Interviewer: The starting design is a 79-residue minibinder: MEEYELTPEEQEIVAERRRILEAHEEGLNRFFGKLFRGIKLTDEERQFMRDFEKMDRRFREILDTLSEEAREAIIRELM

Its target is the transcription antitermination factor NusB from Halobacteriovorax: MSNFSNKTIAREFSFKLVYKVLCSNENLLDLVLTKNPKAEYERFIEEFIKSCVEPDEEHPNNQLPSGSQNFALSLSGGVFTSKSTLESEISKHLHKRKIHQLEKIDYALLMLGAYEILYVKATPKPVVIDEMVNLAKKYGTADSYSFINGTLDSIGK

Modelled complex:
């Protein structure tokens, strides 16, 4: 129930956050990144994350534990700030599909996995892949987990 | 920017996007509320999101055909 559990929780939260941004706020977030100073960007992301973790009537017991918050901020913030670089790297490993053709759930998982594998480098690649595959089984389509596994295995070679 | 004025065609892009967002607002709130609580999504909720994602992709494709100034003006109008 220690730091391992906290990282798994943080990865799942970060996936949900990246997926939500891709579905609802992606163009708005792009505007923030291009028009606002760095400090305002960081405040915007922190306020957005805070709004997702604060208790409400629907989420009294599903809050992001304090032990998970730093890693979740690091993962989601890293994906957002490295978006174009991550998309370029992932695109190298796609067969006959363009990155914008991916299911958004698969896109979010590849972005998180690639970020952790290429930039964080604190967790072994096979562990990162297993974590993303588990999320793909939980949230993706029937084909998602094998696609995520194969694509992330190719990244970082 | 307040200096850029949307053309009639760009105004229609904003109006159509606004209609789509309003039509899906309740469903999106329910979907993400369940997602962040860890509640299993139904097949109907998954289909709802797939349909919304197709409309969102079309909107992005339209924005990609426009100048940067027009794109920014449309996004700002939707904020």
């Amino acid at each position: 129930m220690s730091n391992f559990s906290n990282k798994t929780i943080a990865r799942e939260f970060s996936f949900k956050l990246v997926y939500k941004v891709l579905c609802s706020n992606e163009n708005l977030l792009d505007l923030v990144l291009t028009k606002n100073p760095k400090a305002e960007y960081e405040r915007f992301i922190e306020e957005f994350i805070k709004s997702c973790v604060e208790p409400d009537e629907e989420h009294p017991n599903n809050q992001l534990p304090s032990g998970s918050q730093n890693f979740a901020l690091s993962l989601s913030g890293g994906v957002f700030t490295s978006k174009s670089t991550l998309e370029s790297e992932i695109s190298k490993h796609l067969h006959k599909r363009k990155i914008h053709q991916l299911e958004k759930i698969d896109y979010a998982l590849l972005m998180l996995g690639a970020y952790e594998i290429l930039y964080v480098k604190a967790t072994p690649k096979p562990v990162v892949i297993d974590e993303m595959v588990n999320l793909a089984k939980k949230y993706g389509t029937a084909d998602s987990y094998s696609f995520i596994n194969g694509t992330l295995d190719s990244i970082g070679k | 920017m307040e200096e850029y004025e949307l053309t009639p065609e760009e105004q229609e892009i904003v109006a159509e996007r606004r209609r789509i967002l309003e039509a899906h607002e309740e469903g999106l709130n329910r979907f993400f509320g369940k997602l962040f609580r860890g509640i299993k999504l139904t097949d109907e909720e998954r289909q709802f999101m797939r349909d919304f994602e197709k409309m969102d992709r079309r909107f992005r494709e339209i924005l990609d055909t426009l100048s940067e100034e027009a794109r920014e003006a449309i996004i700002r109008e939707l904020m």

How does the binder sit?

Designer: Its first helix lays F31, F32, L35 and F36 against a target helix bearing K16, Y19, K20 and C23. From its second helix, E53 hydrogen-bonds to target Y19, while D56 and R60 form salt bridges with target K104 and E26. Its third helix and tail reach target N27, L28 and L31. All the structures and outcomes we discuss come from computation, with no experimental measurement.

Interviewer: Does G38D+M79V reduce the binder's affinity for the target?

Designer: No, predicted affinity increases. The binder's loop glycine only grazes target K16, whereas aspartate forms a salt bridge with it, despite the negative charge of target E12 nearby. At the binder's tail, methionine touches target L28, while valine also meets N27 and L31. The pose shifts too, and neither substitution can be credited alone. Both enter the parent sequence, the best design so far.

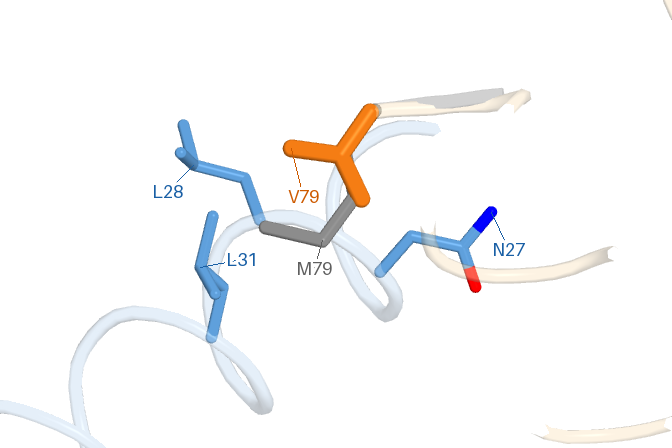
M79V near target N27, L28 and L31, with the old binder laid onto the new pose, the old side chain gray, the new one orange and target residues blue. Throughout, dashed lines are the polar contacts of just the one model drawn; the text goes by what most predictions agree on, which may be fewer bonds.

Interviewer: Is E53L a gain-of-affinity substitution?

Designer: No, it sharply reduces predicted affinity. Binder E53 hydrogen-bonds to target Y19 and rests against target K104. With leucine, no reliable pose emerges. Leucine removes a possible repulsion from target E103 but has no side-chain hydrogen bonding, so the polar interaction probably matters more.

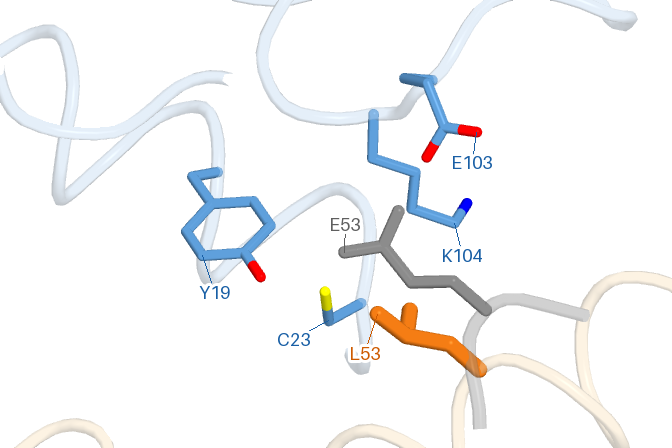
E53L beside target Y19, C23, E103 and K104.

Interviewer: I'm tempted to drop D38F+E53T from the panel. Would that mean missing a better binder?

Designer: No, drop it; predicted binding declines steeply. The binder cannot be placed with confidence. Phenylalanine cannot keep the salt bridge to target K16, and threonine is probably too short to reach target Y19. Either loss could be responsible.

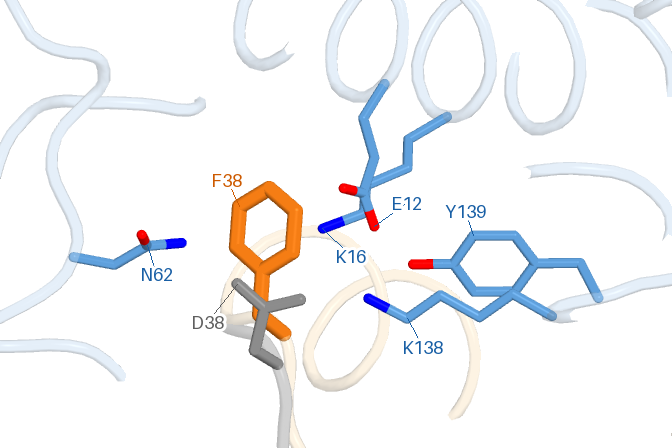
D38F with target E12, K16, N62, K138 and Y139, the variant laid onto the parent's pose.

Interviewer: Is the L35N+D64A variant a weaker or stronger partner for the target?

Designer: Much weaker, by prediction, with no dependable pose. In the parent, binder L35 nestles against target K16 and Y139, while binder D64 only brushes target K98. Putting polar asparagine into a hydrophobic contact seems the likelier cause, though the two substitutions are not separated.

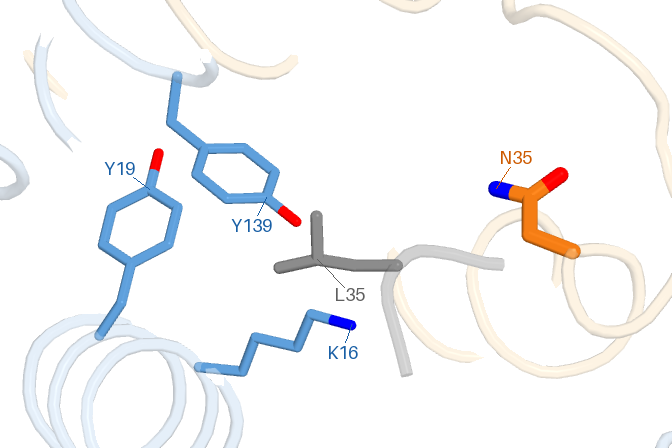
L35N with target K16, Y19 and Y139, the variant laid onto the parent's pose.

Interviewer: How should L28F+R37M be ranked against the parent sequence?

Designer: Below it in predicted binding. Both sit on the binder's first helix. Phenylalanine at 28 gains packing against target K20, C23 and S24. Methionine at 37 still touches target H59, but loses arginine's salt bridge with target D56 and its contact with target N62. The added packing may not make up for those losses.

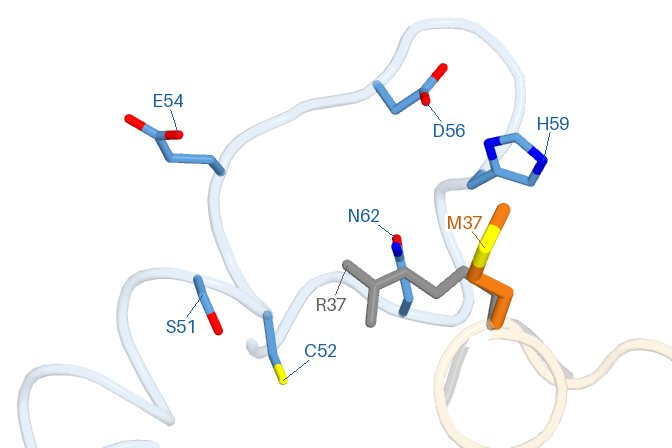
R37M near target S51, C52, E54, D56, H59 and N62.

Interviewer: Does F31Q+E53D reduce affinity?

Designer: Yes, modelled affinity falls a long way. Binder F31 leans on target Y19, whereas glutamine finds no lasting partner. Aspartate at 53 bonds to the backbone of target K104 but loses the hydrogen bond to Y19. The pose shifts, and binder L35 loses its backbone bond to target K16. Loosening the hold on Y19 from both helices may explain the drop.

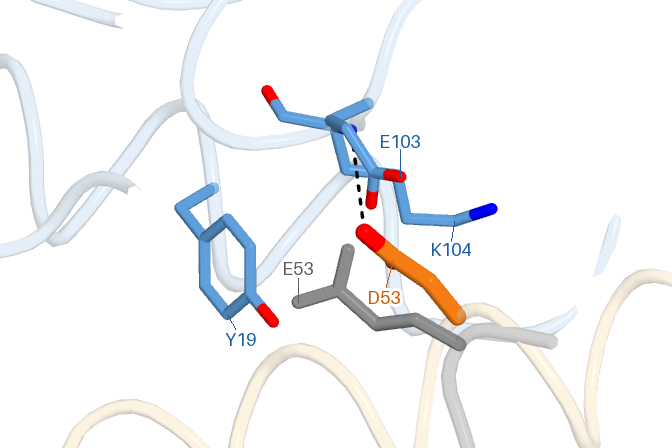
E53D beside target Y19, E103 and K104.

Interviewer: Does F32L+R60K bring a gain in affinity?

Designer: No, a large loss is predicted, and the pose is uncertain. Binder F32 normally covers target Y19, K20 and C23, and binder R60 pairs with target E26. Leucine stays hydrophobic and lysine stays positive, so shape or reach may matter at one position or both.

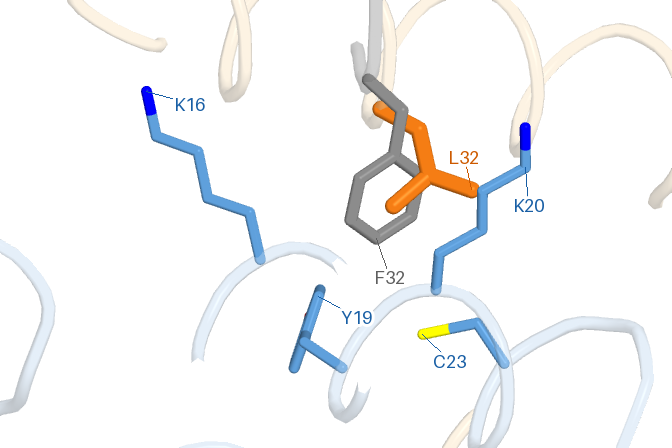
F32L, from F32L+R60K, with target K16, Y19, K20 and C23.

Interviewer: Would dropping F32L+L78Q mean missing a better binder?

Designer: No, computed binding is far poorer, again without a trustworthy pose. Binder L78, on the third helix, only skims target N27. Since this variant and the previous one share F32L, loss of the aromatic ring is the main suspect, although neither isolates it.

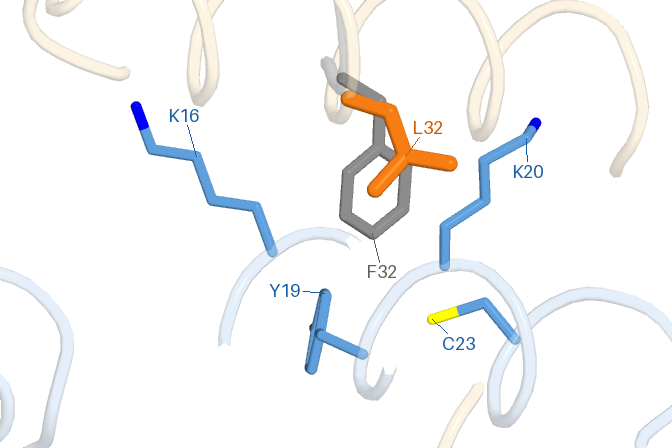
F32L, from F32L+L78Q, with target K16, Y19, K20 and C23.

Interviewer: Is F36Y+R37N a weaker or stronger partner?

Designer: Far weaker, the prediction suggests. Binder F36 sits among target F13, K16, L17, K20 and C52, but tyrosine keeps only the lysines, perhaps because its hydroxyl suits this greasy pocket poorly. Asparagine at 37 also gives up the salt bridge with target D56. The pose shifts, and new contacts from the binder's third helix apparently do not compensate.

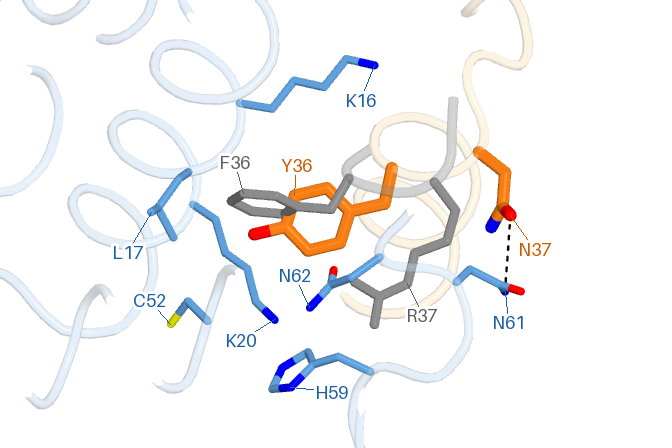
F36Y+R37N with target K16, L17, K20, C52, H59, N61 and N62.

Interviewer: Where does E45D+Q47K rank against the parent sequence?

Designer: Above it in predicted binding, so both substitutions are carried forward. These positions on the binder's second helix have no stable contact with the target before or after. Elsewhere, binder E53 gains a hydrogen bond to the backbone of target K104, while binder V79 loses touch with target N27. Any effect is presumably indirect; the substituted residues' contacts don't explain it.

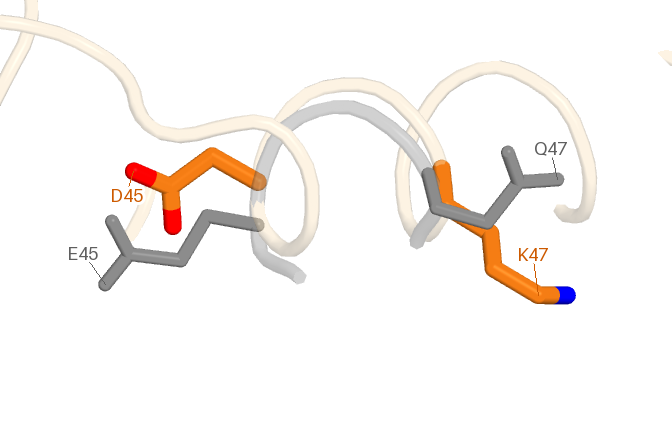
E45D+Q47K on the binder, with no target residue close enough to draw.

Interviewer: Does F32G+F36Y reduce affinity?

Designer: Yes, predicted affinity drops greatly, and no convincing pose is found. Glycine removes the binder ring that covers target Y19, K20 and C23, and may destabilize the helix. Tyrosine again adds a hydroxyl where phenylalanine meets target F13 and L17. Both could contribute.

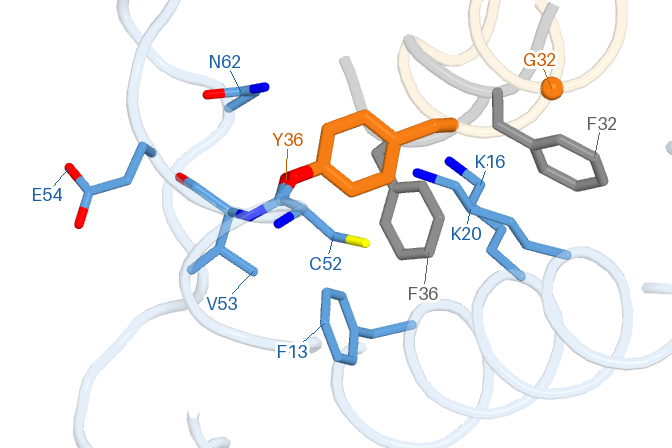
F32G+F36Y with target F13, K16, K20, C52, V53, E54 and N62.

Interviewer: Is E53N a gain-of-affinity substitution?

Designer: No, it greatly lowers computed affinity. Asparagine still lies against target K104, but the hydrogen bonds to that residue's backbone and to target Y19 disappear. Binder D64 also loses a hydrogen bond to target H100. Together with the leucine, threonine and aspartate variants, this suggests that position 53 needs both glutamate's length and its carboxylate.

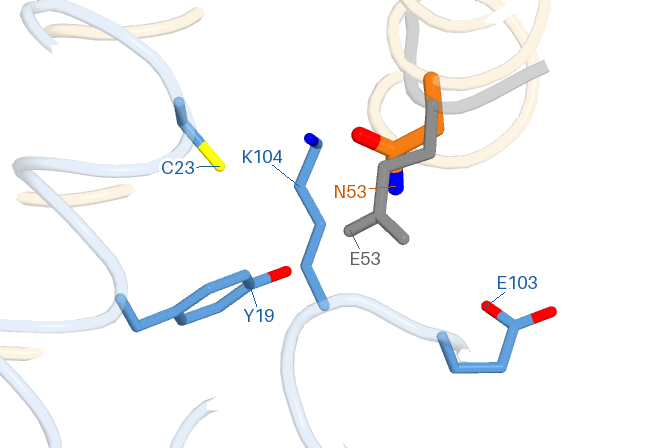
E53N beside target Y19, C23, E103 and K104.

Interviewer: If I leave out F36H+M49W, do I miss a better binder?

Designer: No, binding is expected to be much worse, and the binder has no well-defined placement. Histidine is smaller and more polar than the phenylalanine that meets target F13 and L17. Tryptophan adds bulk on the binder's second helix, where methionine touches target C23. A poorly filled pocket and crowding are both plausible.

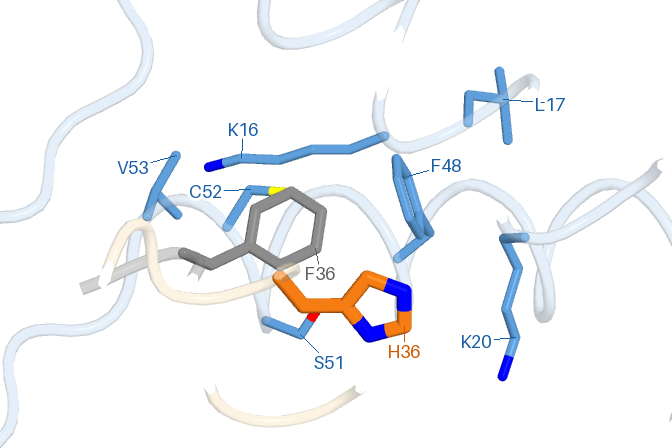
F36H among target K16, L17, K20, F48, S51, C52 and V53.

Interviewer: Is L35F+L78F a weaker or stronger partner?

Designer: Weaker, as modelled. Phenylalanine at binder position 35 keeps leucine's contacts with target K16, Y19 and Y139, including the backbone hydrogen bond, and adds target F15. At binder position 78, a glancing contact moves from target N27 to L28. These contacts don't explain the decline, and touching more residues need not mean a better fit.

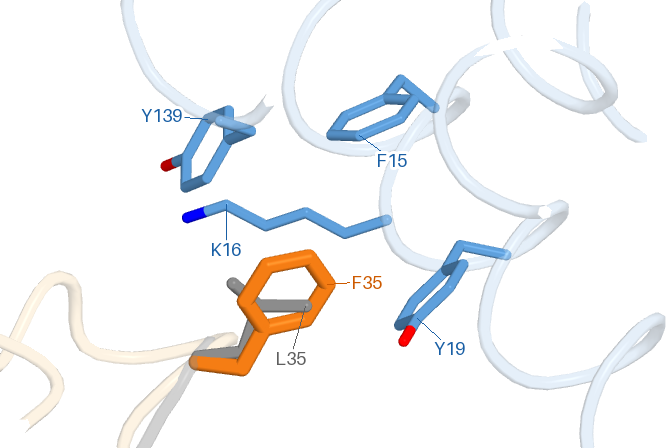
L35F with target F15, K16, Y19 and Y139.

Interviewer: How does F31Y rank against the parent sequence?

Designer: Below it in predicted binding. Either ring rests on target Y19, but with tyrosine, binder R60 and D64 lose their contacts with target H100. The hydroxyl may subtly alter how the helices sit, though the local contact offers no clear reason.

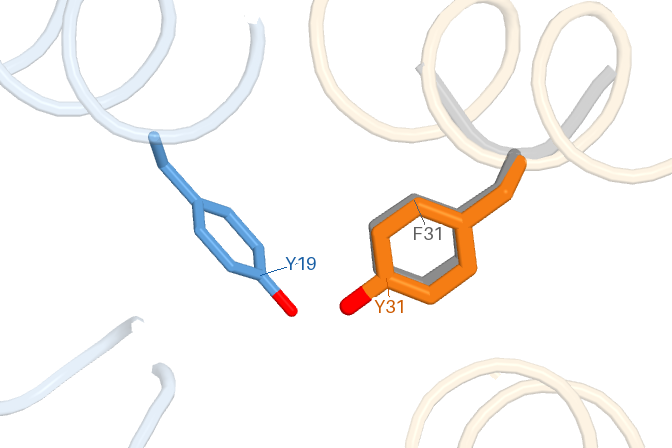
F31Y beside target Y19.

Interviewer: Does R17Q reduce affinity?

Designer: No, predicted affinity rises, and R17Q joins the parent sequence. Neither arginine nor glutamine at this site on the binder's first helix makes a persistent target contact. Elsewhere, binder R37 loses its contact with target N62, which leaves the gain unexplained.

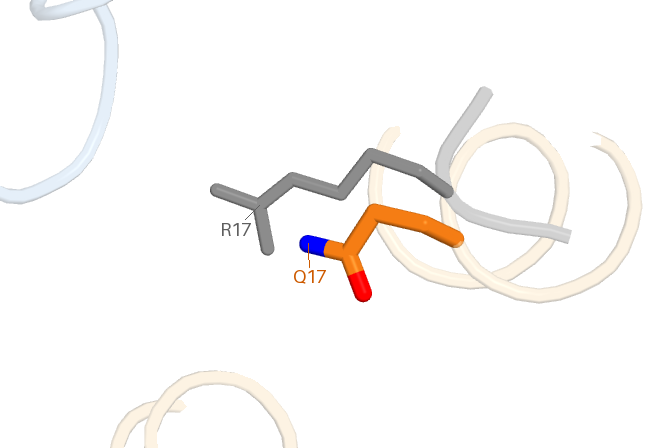
R17Q on the binder, with no target residue close enough to draw.

Interviewer: Which design is best overall?

Designer: The one carrying R17Q+G38D+E45D+Q47K+M79V. It is predicted to bind far better than the starting design, with a confidently modelled interface. Its sequence is: MEEYELTPEEQEIVAEQRRILEAHEEGLNRFFGKLFRDIKLTDEDRKFMRDFEKMDRRFREILDTLSEEAREAIIRELV

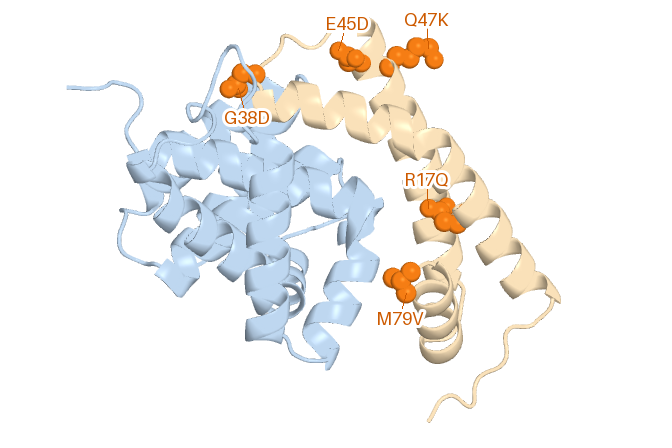
The final complex, with the target pale blue, the binder pale orange and side chains that differ from the start as orange spheres.

Interviewer: So what does this target want from a binder?

Designer: The predictions favor a hydrophobic face on the binder's first helix: F31 and F32 around target Y19, L35 against target K16 and Y139, and F36 in the pocket by target F13 and L17. On the second helix they favor glutamate at 53, bonding to target Y19 and the K104 backbone. Binder D56, R60 and D64 add polar contacts with target K104, E26 and H100, though their individual worth is untested.

The predicted gains come from around that core: aspartate at binder position 38 beside target K16 together with valine at 79, and Q17 and the D45 and K47 pair, which lie off the interface. The predictions argue against shortening binder E53 or making it nonpolar, and against a hydroxyl on F31. On the less direct evidence of paired substitutions, they also disfavor shrinking F32, making L35 polar or bulkier, and making F36 more polar.